# Minibinder variants against Polyphaga replication termination factor 2

The target was replication termination factor 2 from Polyphaga.

Target sequence: MGCDGGTIPRRNELVKVKQKPETKDHTSHLIFQWRYCNLSQQLLQRPIVTCGLGKLYNKSAIIEAMINKESLPNHIKTLKDVLDLNLTRNPEFREDAIMRIEISPYICPVTGLEMSGKFRFVALWSCGCVFAERALKNVEMKACPKCQKCFDKSDILELNPDFSAEETMKERMEVRKRRKKSAKRVIKKK

Starting binder sequence: SLSSFIRRLEAYIARNERENAAAPDDDLEDQIEDFKRFLPLLRRRRAMMWAMMGINPHHHPNN

Co-folded model of the target and the binder:
């Protein structure tokens, strides 16, 4: 079944090139994860929030779903379950450009890396600032490079993590909720 | 529309305030404050949208 030596001298000069199906599932998945609200499927637009599972949402979509009693993810009951993100705008991003979907509107303020899914990005639950993961390497008890608020490793939340991380993210979310409830009780007693 | 969303959020806040007054709840109170903090952002967006339409010589969409 070979066509290897079948290059016949009388071969037609016309070569028909068919467009092959692209590996669009992966590219479309990344575009959706990093450019679109996980709840409304509309383009992300500030204010943007994340949940304890690292998914991205328009804050307006979350609030509108709450007030209209529409379906929300089970882990989001109140605004305490989401974190307002302090994102850094990409100076190279142009909203009117034909390449708008390919250039991320946000970057890491330390490394300049685009928030597009090519690199791991994290948010600090303590302040909402967002960085490439590598910008925070070897940090235990440090101040946020953008807003200077103190944080530790337990404040680091991966955005749009791989599905394999979902159970770990759920466990960390529950621990964070218990710590928040205890801290609120101490503050109330003051 | 944005105006409709603002009205619904205002009504939702007012309803939650009545509920909290009748049966005080710290978590409900915190949520009310979060919604109240978001409301001015929506109002500013509406005002900016209205100002842009007033400066623009083109048609004004019905809000």
């Amino acid at each position: 079944m070979g066509c290897d030596g079948g290059t016949i001298p009388r071969r037609n000069e016309l070569v028909k090139v068919k467009q092959k199906p692209e590996t669009k599932d992966h590219t479309s998945h990344l575009i959706f994860q990093w450019r679109y609200c996980n709840l409304s499927q509309q383009l992300l637009q500030r204010p943007i929030v994340t949940c304890g599972l690292g998914k991205l949402y328009n804050k307006s979509a979350i609030i509108e779903a709450m007030i209209n009693k529409e379906s929300l993810p089970n882990h989001i009951k109140t605004l305490k379950d989401v974190l307002d993100l302090n994102l850094t705008r990409n100076p190279e991003f142009r909203e009117d450009a034909i390449m708008r979907i390919e250039i991320s509107p946000y970057i890491c303020p330390v490394t300049g890396l685009e928030m597009s899914g090519k690199f791991r990005f994290v948010a600090l639950w303590s302040c909402g600032c967002v960085f490439a993961e590598r910008a925070l390497k070897n940090v235990e008890m440090k101040a946020c490079p953008k807003c200077q608020k103190c944080f530790d490793k337990s404040d680091i939340l991966e955005l749009n993590p791989d599905f394999s991380a979902e159970e770990t993210m759920k466990e960390r979310m529950e621990v964070r909720k218990r710590r928040k409830k205890s801290a609120k009780r101490v503050i109330k007693k003051k | 529309s944005l105006s409709s969303f603002i009205r619904r959020l205002e009504a939702y806040i007012a309803r939650n305030e009545r509920e909290n007054a009748a049966a005080p709840d710290d978590d409900l109170e915190d949520q009310i404050e979060d919604f109240k903090r978001f409301l001015p952002l929506l109002r500013r967006r509406r005002a900016m949208m209205w100002a842009m339409m007033g400066i623009n010589p083109h048609h004004h969409p019905n809000n």

All structures and binding outcomes described here were computed, not measured.

## 1. Q31L

With Q31L, predicted affinity went down, and the starting design was kept. Gln31, in the binder's second helix, had rested against target Thr78, whereas leucine found no lasting contact. Binder Asp26 also stopped packing against target Lys188. A branched, nonpolar side chain appeared to suit this target loop less well than the longer, polar glutamine.

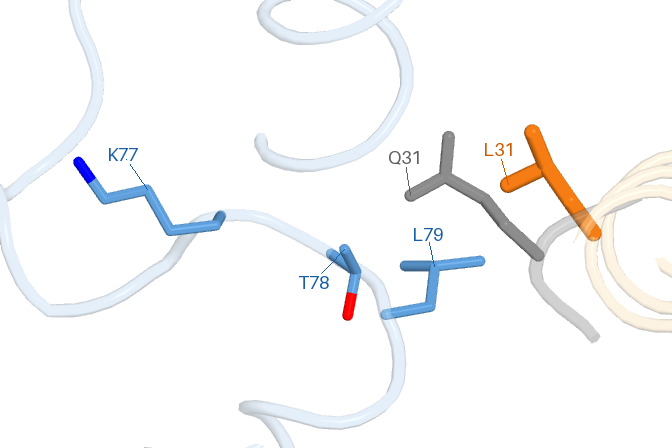
Q31L beside target Lys77, Thr78 and Leu79, with the old side chain in gray, the new one in orange and target residues in blue. In every panel, a dashed line is a polar contact in that particular model; the description keeps to bonds found in a majority of the models.

## 2. F38H

Modelling F38H suggested better binding to the target, and the mutation was carried forward. In the second helix, histidine kept the phenylalanine's contacts with target Pro47, Lys59, Ser60 and Ile63 and added a hydrogen bond to Ser60. Binder Leu41 also reached target Pro47 and binder Arg45 hydrogen-bonded to Ser60, although binder Gln31 left target Thr78. The imidazole probably helped by offering a polar partner to the serine while still packing as a flat ring.

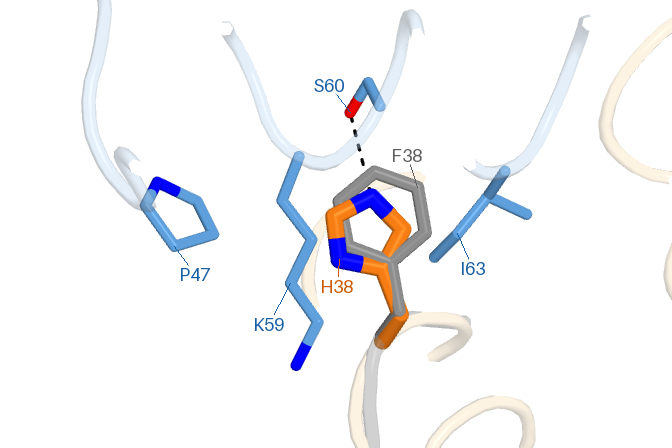
F38H with target Pro47, Lys59, Ser60 and Ile63, the old binder laid onto the new pose.

## 3. D34Y

The D34Y variant was expected to bind far more weakly than the best design so far. Tyrosine, like aspartate at this second-helix position, lay against target Leu79, but the pose shifted. Binder Tyr12, Arg15 and Gln31 gained contacts, while binder Phe5 left target Ser60, binder Leu9 left target Ile63, and binder Asp27 lost its salt bridge to target Lys80. The large ring may have fitted only by displacing the binder.

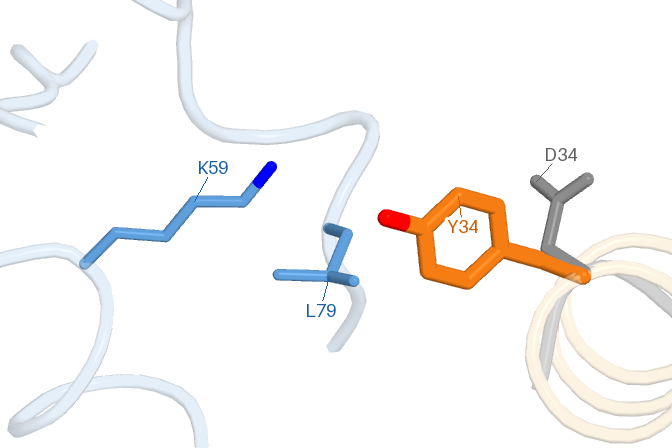
D34Y with target Lys59 and Leu79, the old binder laid onto the new pose.

## 4. R8H/Y12L/D34K/N63H

For R8H/Y12L/D34K/N63H, computed affinity fell sharply, and the binder could not be placed reliably. In the first helix, Arg8 had formed a salt bridge with target Glu64 and a hydrogen bond with target Asn68, and Tyr12 had covered target Ile67. D34K reversed a charge beside target Leu79, while binder Asn63 had held no stable contact. The loss could not be assigned to any one mutation.

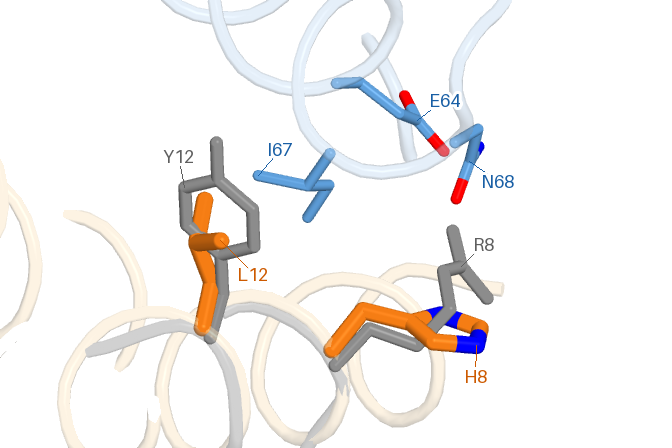
R8H and Y12L with target Glu64, Ile67 and Asn68, the variant laid onto the earlier design's pose.

## 5. N63D

Modelling N63D suggested essentially unchanged binding, and the mutation was not kept. Neither asparagine nor aspartate at the end of the binder's C-terminal loop engaged the target consistently. A salt bridge appeared elsewhere, between binder Asp34 and target Lys59, without evident benefit.

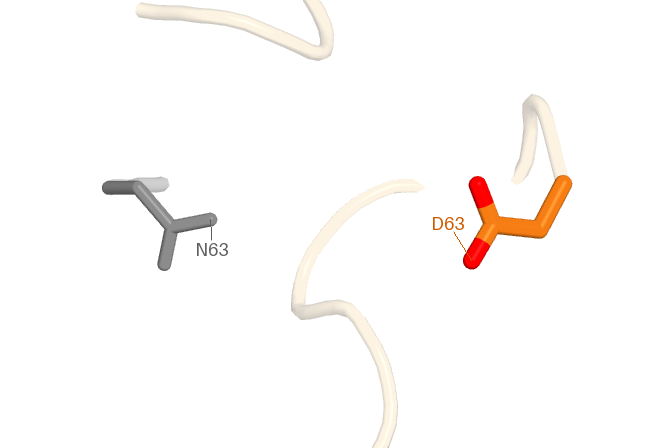
N63D, the old binder laid onto the new pose, with no target residue near enough to be drawn.

## 6. D34G

The D34G variant was expected to bind more strongly than the best design so far, and the mutation joined F38H. Glycine only grazed target Leu79, against which aspartate had packed. One helical turn away, however, binder Gln31 now settled onto target Thr78 and Leu79. Removing the side chain may have let the second helix sit better against this loop, outweighing glycine's usual cost to helix stability.

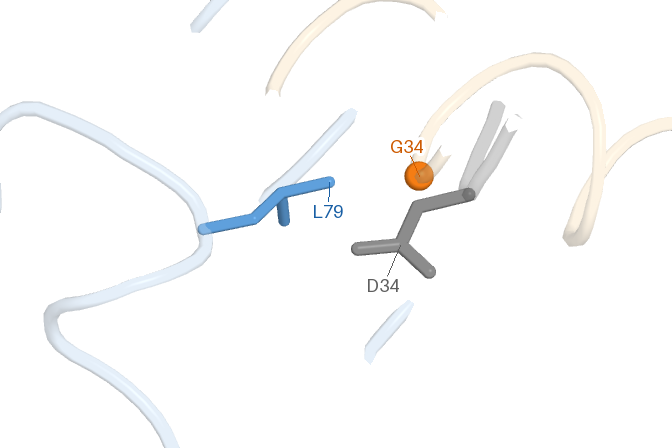
D34G beside target Leu79.

## 7. Q31H

With Q31H, predicted affinity dropped steeply. Binder Gln31 had by now been packing against target Thr78 and Leu79 and hydrogen-bonding to the Leu79 backbone. Histidine retained only the Thr78 contact. Polarity alone therefore seemed insufficient: the rigid ring presumably could not reach the backbone as the flexible glutamine did.

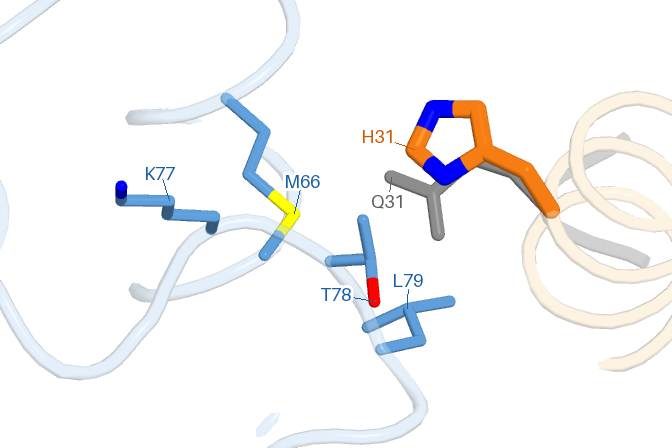
Q31H with target Met66, Lys77, Thr78 and Leu79.

## 8. F5Y/D26L/F35N/R45K

Modelling F5Y/D26L/F35N/R45K suggested much poorer binding and gave no dependable arrangement of the complex. Binder Phe5 and Phe35, from the first and second helices, had both covered target Ile63 and Ile67. Binder Asp26 had paired with target Lys188, and binder Arg45 had hydrogen-bonded to the backbone of target Arg46. Putting a small, polar asparagine against the hydrophobic patch was a plausible cause, but this step did not isolate it.

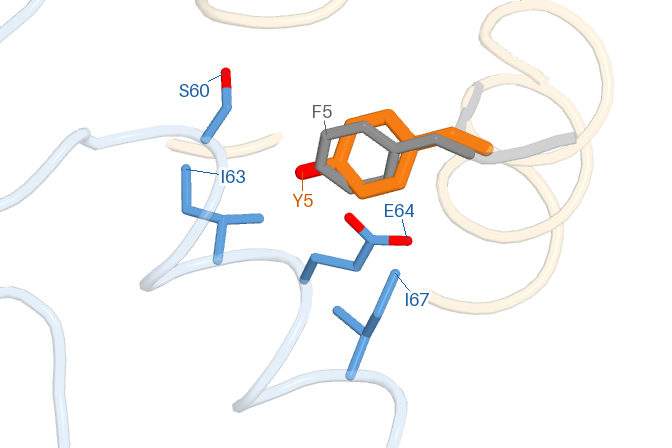
F5Y with target Ser60, Ile63, Glu64 and Ile67, the variant laid onto the earlier design's pose.

## 9. F5N/F35W/H38S/R45H

The F5N/F35W/H38S/R45H variant was expected to bind far more weakly than the best design so far, and its position on the target was uncertain. Binder Phe5, Phe35 and His38 had all converged on target Ile63. The mutations removed the rings at positions 5 and 38, enlarged the one at 35, and shortened the side chain that had reached the backbone of target Arg46. Together they probably spoiled the fit at the centre of the interface.

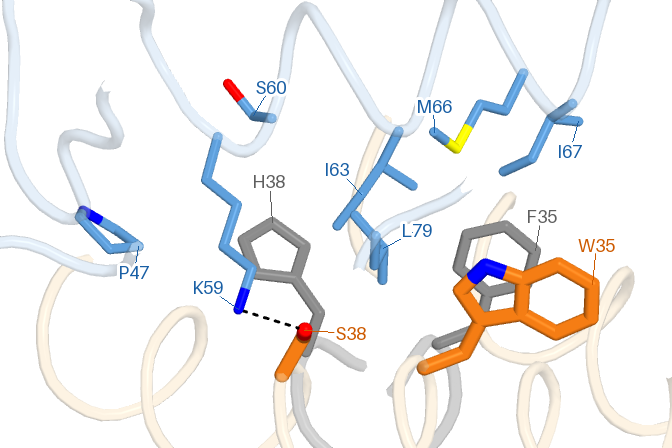
H38S and F35W with target Pro47, Lys59, Ser60, Ile63, Met66, Ile67 and Leu79.

## 10. Q31V

For Q31V, computed affinity was far lower. Valine still touched target Thr78 but lost glutamine's packing and backbone hydrogen bond at target Leu79. Although binder Asp30 gained contact with Thr78, binder Phe5, Leu9 and Asp27 parted from target Ile67, Ile63 and Lys80, respectively. Valine is short, has no polar group on its side chain and favors helices poorly, any of which may have contributed.

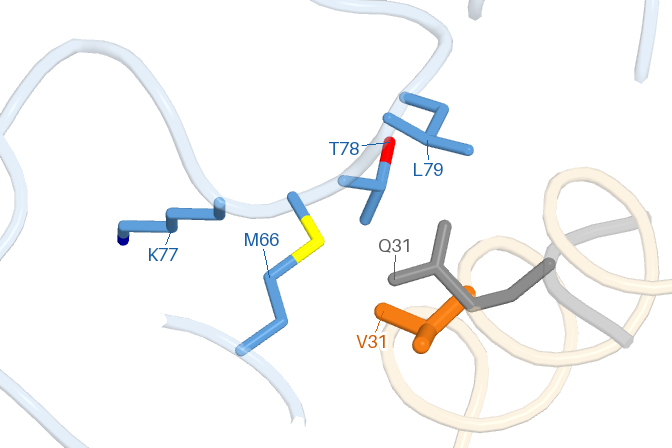
Q31V with target Met66, Lys77, Thr78 and Leu79.

## 11. Y12F/D27Q/H38Y/L42Y

Modelling Y12F/D27Q/H38Y/L42Y suggested much poorer binding, with no trustworthy binding mode. D27Q removed the charge that had paired with target Lys80 and Lys184, and H38Y replaced a hydrogen-bond partner of target Ser60. L42Y added bulk where leucine had only skimmed that serine, while Y12F took the hydroxyl from the ring lying on target Ile67. Lost charge pairing and crowding were both possible explanations.

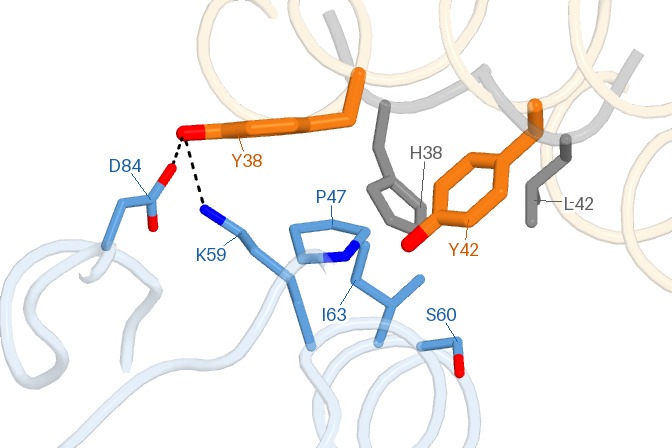
H38Y and L42Y with target Pro47, Lys59, Ser60, Ile63 and Asp84.

## 12. R8G/G34D/F35L/P40A

The R8G/G34D/F35L/P40A variant was expected to bind more strongly than the best design so far, and all its mutations were carried forward, undoing D34G. Restored binder Asp34 formed a salt bridge with target Lys59 and packed against target Leu79, though it lay near the like charge of target Asp84. Binder Leu35 kept target Ile63 and Leu79 but gave up Met66 and Ile67, while binder Tyr12 extended to Met66 and binder Asp27 added packing against target Lys80.

Binder Gly8 lost the arginine's bonds to target Glu64 and Asn68, binder Leu9 left Ile63, and binder Gln31 left target Thr78. Position 40 had no lasting target contact before or after, but replacing proline with alanine may have steadied the second helix. The mixed contact changes did not clearly explain the gain, and no single mutation could be credited.

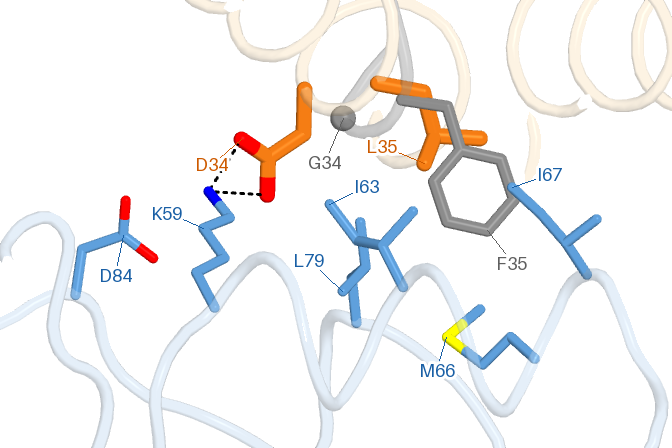
F35L and G34D with target Lys59, Ile63, Met66, Ile67, Leu79 and Asp84.

## 13. D26Q

With D26Q, predicted affinity stayed about level, and the mutation was not adopted. Asp26, early in the binder's second helix, had only brushed target Lys184 in this design, and glutamine made no persistent contact. The charge at this peripheral position appeared to matter little.

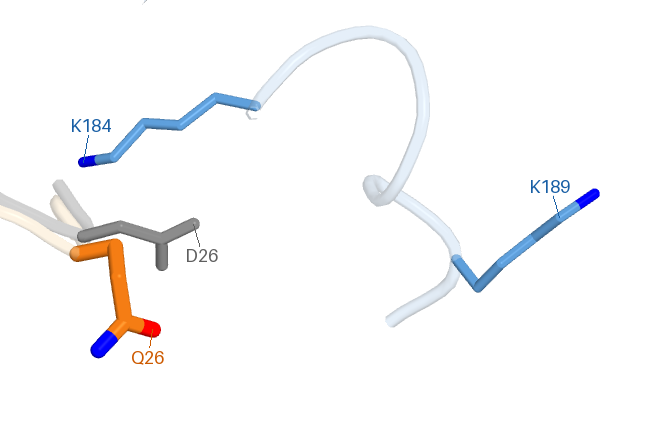
D26Q with target Lys184 and Lys189.

## 14. H38Y

Modelling H38Y suggested poorer binding to the target. Tyrosine preserved the packing against target Pro47, Lys59, Ser60 and Ile63 but lost the hydrogen bond to Ser60, and binder Phe5 slipped off target Ile67. As in step 2, histidine outperformed a larger ring, probably because its nitrogen was placed to meet the serine and tyrosine's more distant hydroxyl was not.

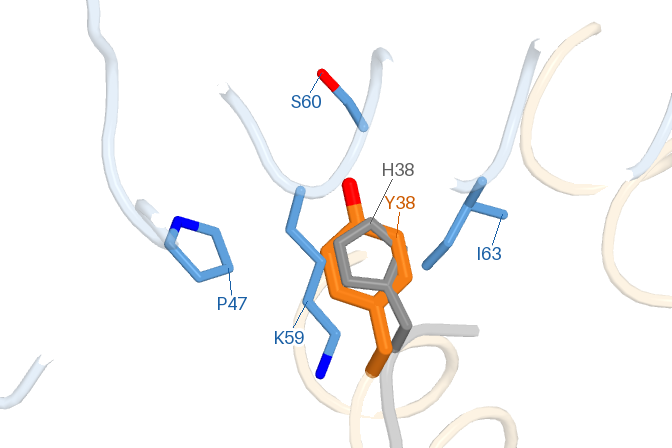
H38Y with target Pro47, Lys59, Ser60 and Ile63.

## 15. F5T

The F5T variant was expected to bind more weakly than the best design so far. Phe5, in the binder's first helix, had spanned target Ser60, Ile63, Glu64 and Ile67, whereas threonine scarcely reached Glu64. Binder His38 also lost its packing against target Lys59 and its hydrogen bond to Ser60. The phenyl ring thus seemed both to cover the target helix and to help keep His38 seated.

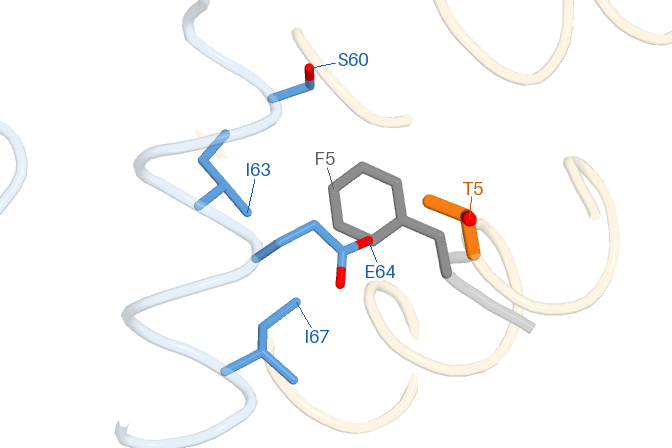
F5T with target Ser60, Ile63, Glu64 and Ile67.

## 16. D30W/D34E/L35K/L41W

For D30W/D34E/L35K/L41W, computed affinity fell markedly, and the binder took a different pose. The mutated second-helix residues left their former partners, including target Pro47, Lys59, Ile63 and Leu79. Binder Glu34 and Lys35 instead paired with target Lys55 and Glu166, respectively, while the tryptophans lay on surfaces that included target Leu72 and Phe32. A lysine where leucine had met the hydrophobic patch may have disfavored the original site, although the added bulk could also have done so.

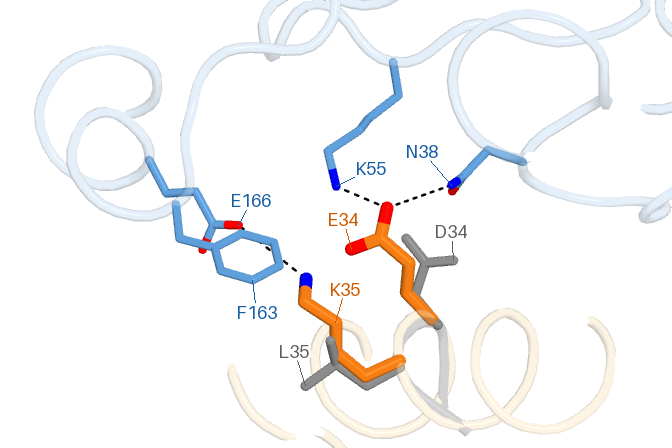
D34E and L35K with target Asn38, Lys55, Phe163 and Glu166, the old binder laid onto the new pose.

## 17. D34I

Modelling D34I suggested poorer binding. Isoleucine stayed against target Leu79 but could not replace aspartate's salt bridge to target Lys59. Binder Asp30 gained a salt bridge to target Lys80, while binder Asp27 stopped packing against that lysine. Because glycine had done well at position 34 and tyrosine poorly, nonpolar bulk probably mattered alongside the lost charge.

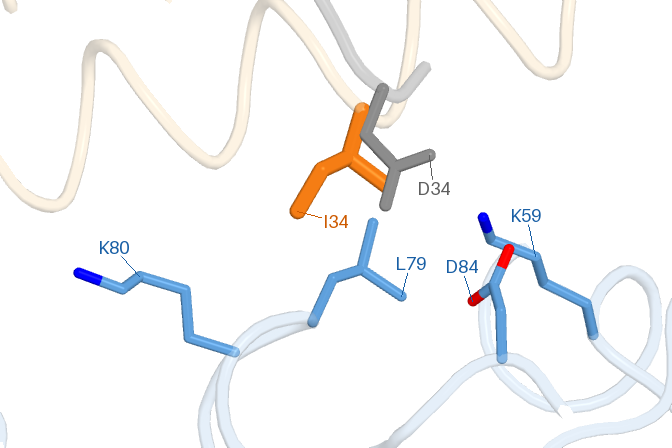
D34I with target Lys59, Leu79, Lys80 and Asp84.

## 18. S3T/G8R/E29R/Q31E

The S3T/G8R/E29R/Q31E variant was expected to bind on par with the best design so far and was not adopted. Binder Thr3 and Arg29, like their predecessors, had no stable target partners. Binder Arg8 regained its bonds to target Glu64 and Asn68. Binder Glu31, similar in shape to glutamine, kept the packing and backbone hydrogen bond at target Leu79 and also touched target Thr78. The added contacts brought no net gain, though opposing effects may have cancelled.

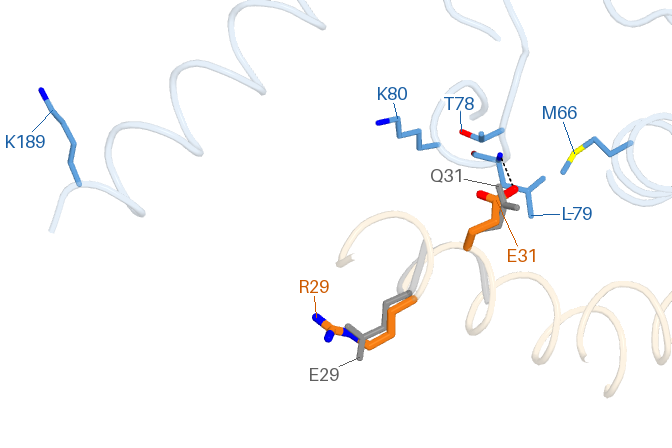
Q31E and E29R with target Met66, Thr78, Leu79, Lys80 and Lys189.

## Final design and target preferences

The best design overall came from step 12. It differed from the start by R8G/F35L/F38H/P40A and was predicted to bind far better, with a confidently modelled interface.

Final binder sequence: SLSSFIRGLEAYIARNERENAAAPDDDLEDQIEDLKRHLALLRRRRAMMWAMMGINPHHHPNN

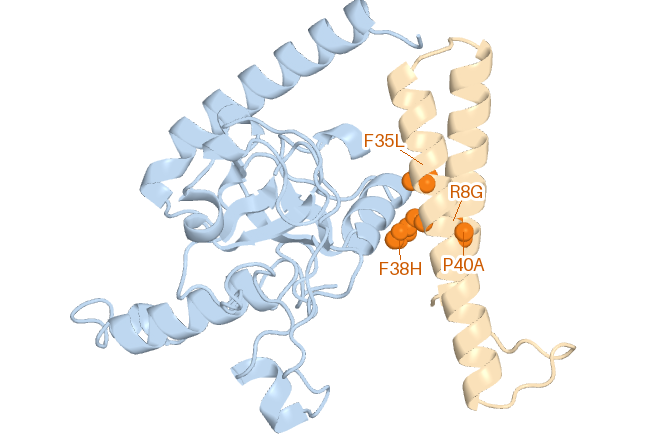
The whole final complex, with the target in pale blue, the binder in pale orange and side chains that differ from the start as orange spheres.

The predictions favored hydrophobic cover over target Ile63, Met66, Ile67 and Leu79, supplied by a large ring at binder position 5 together with Leu9, Tyr12 and Leu35. Binder Leu41 extended this cover to target Pro47. Around it, they favored polar side chains of particular shapes: histidine at 38 for target Ser60, and glutamine, or possibly glutamate, at 31 for the backbone of target Leu79. The best design also paired binder Asp27 with target Lys80 and Lys184, and binder Arg45 with the backbone of target Arg46, although neither position was mutated alone. Position 34 suited glycine or an aspartate able to reach target Lys59, while binder Arg8, Asp26 and Asn63 appeared dispensable.

The predictions disfavored bulky residues at 34, threonine at 5, larger rings at 38, and leucine, valine or histidine at 31. On the weaker evidence of combined mutations, they also argued against a polar or charged residue at 35 and a proline within the second helix.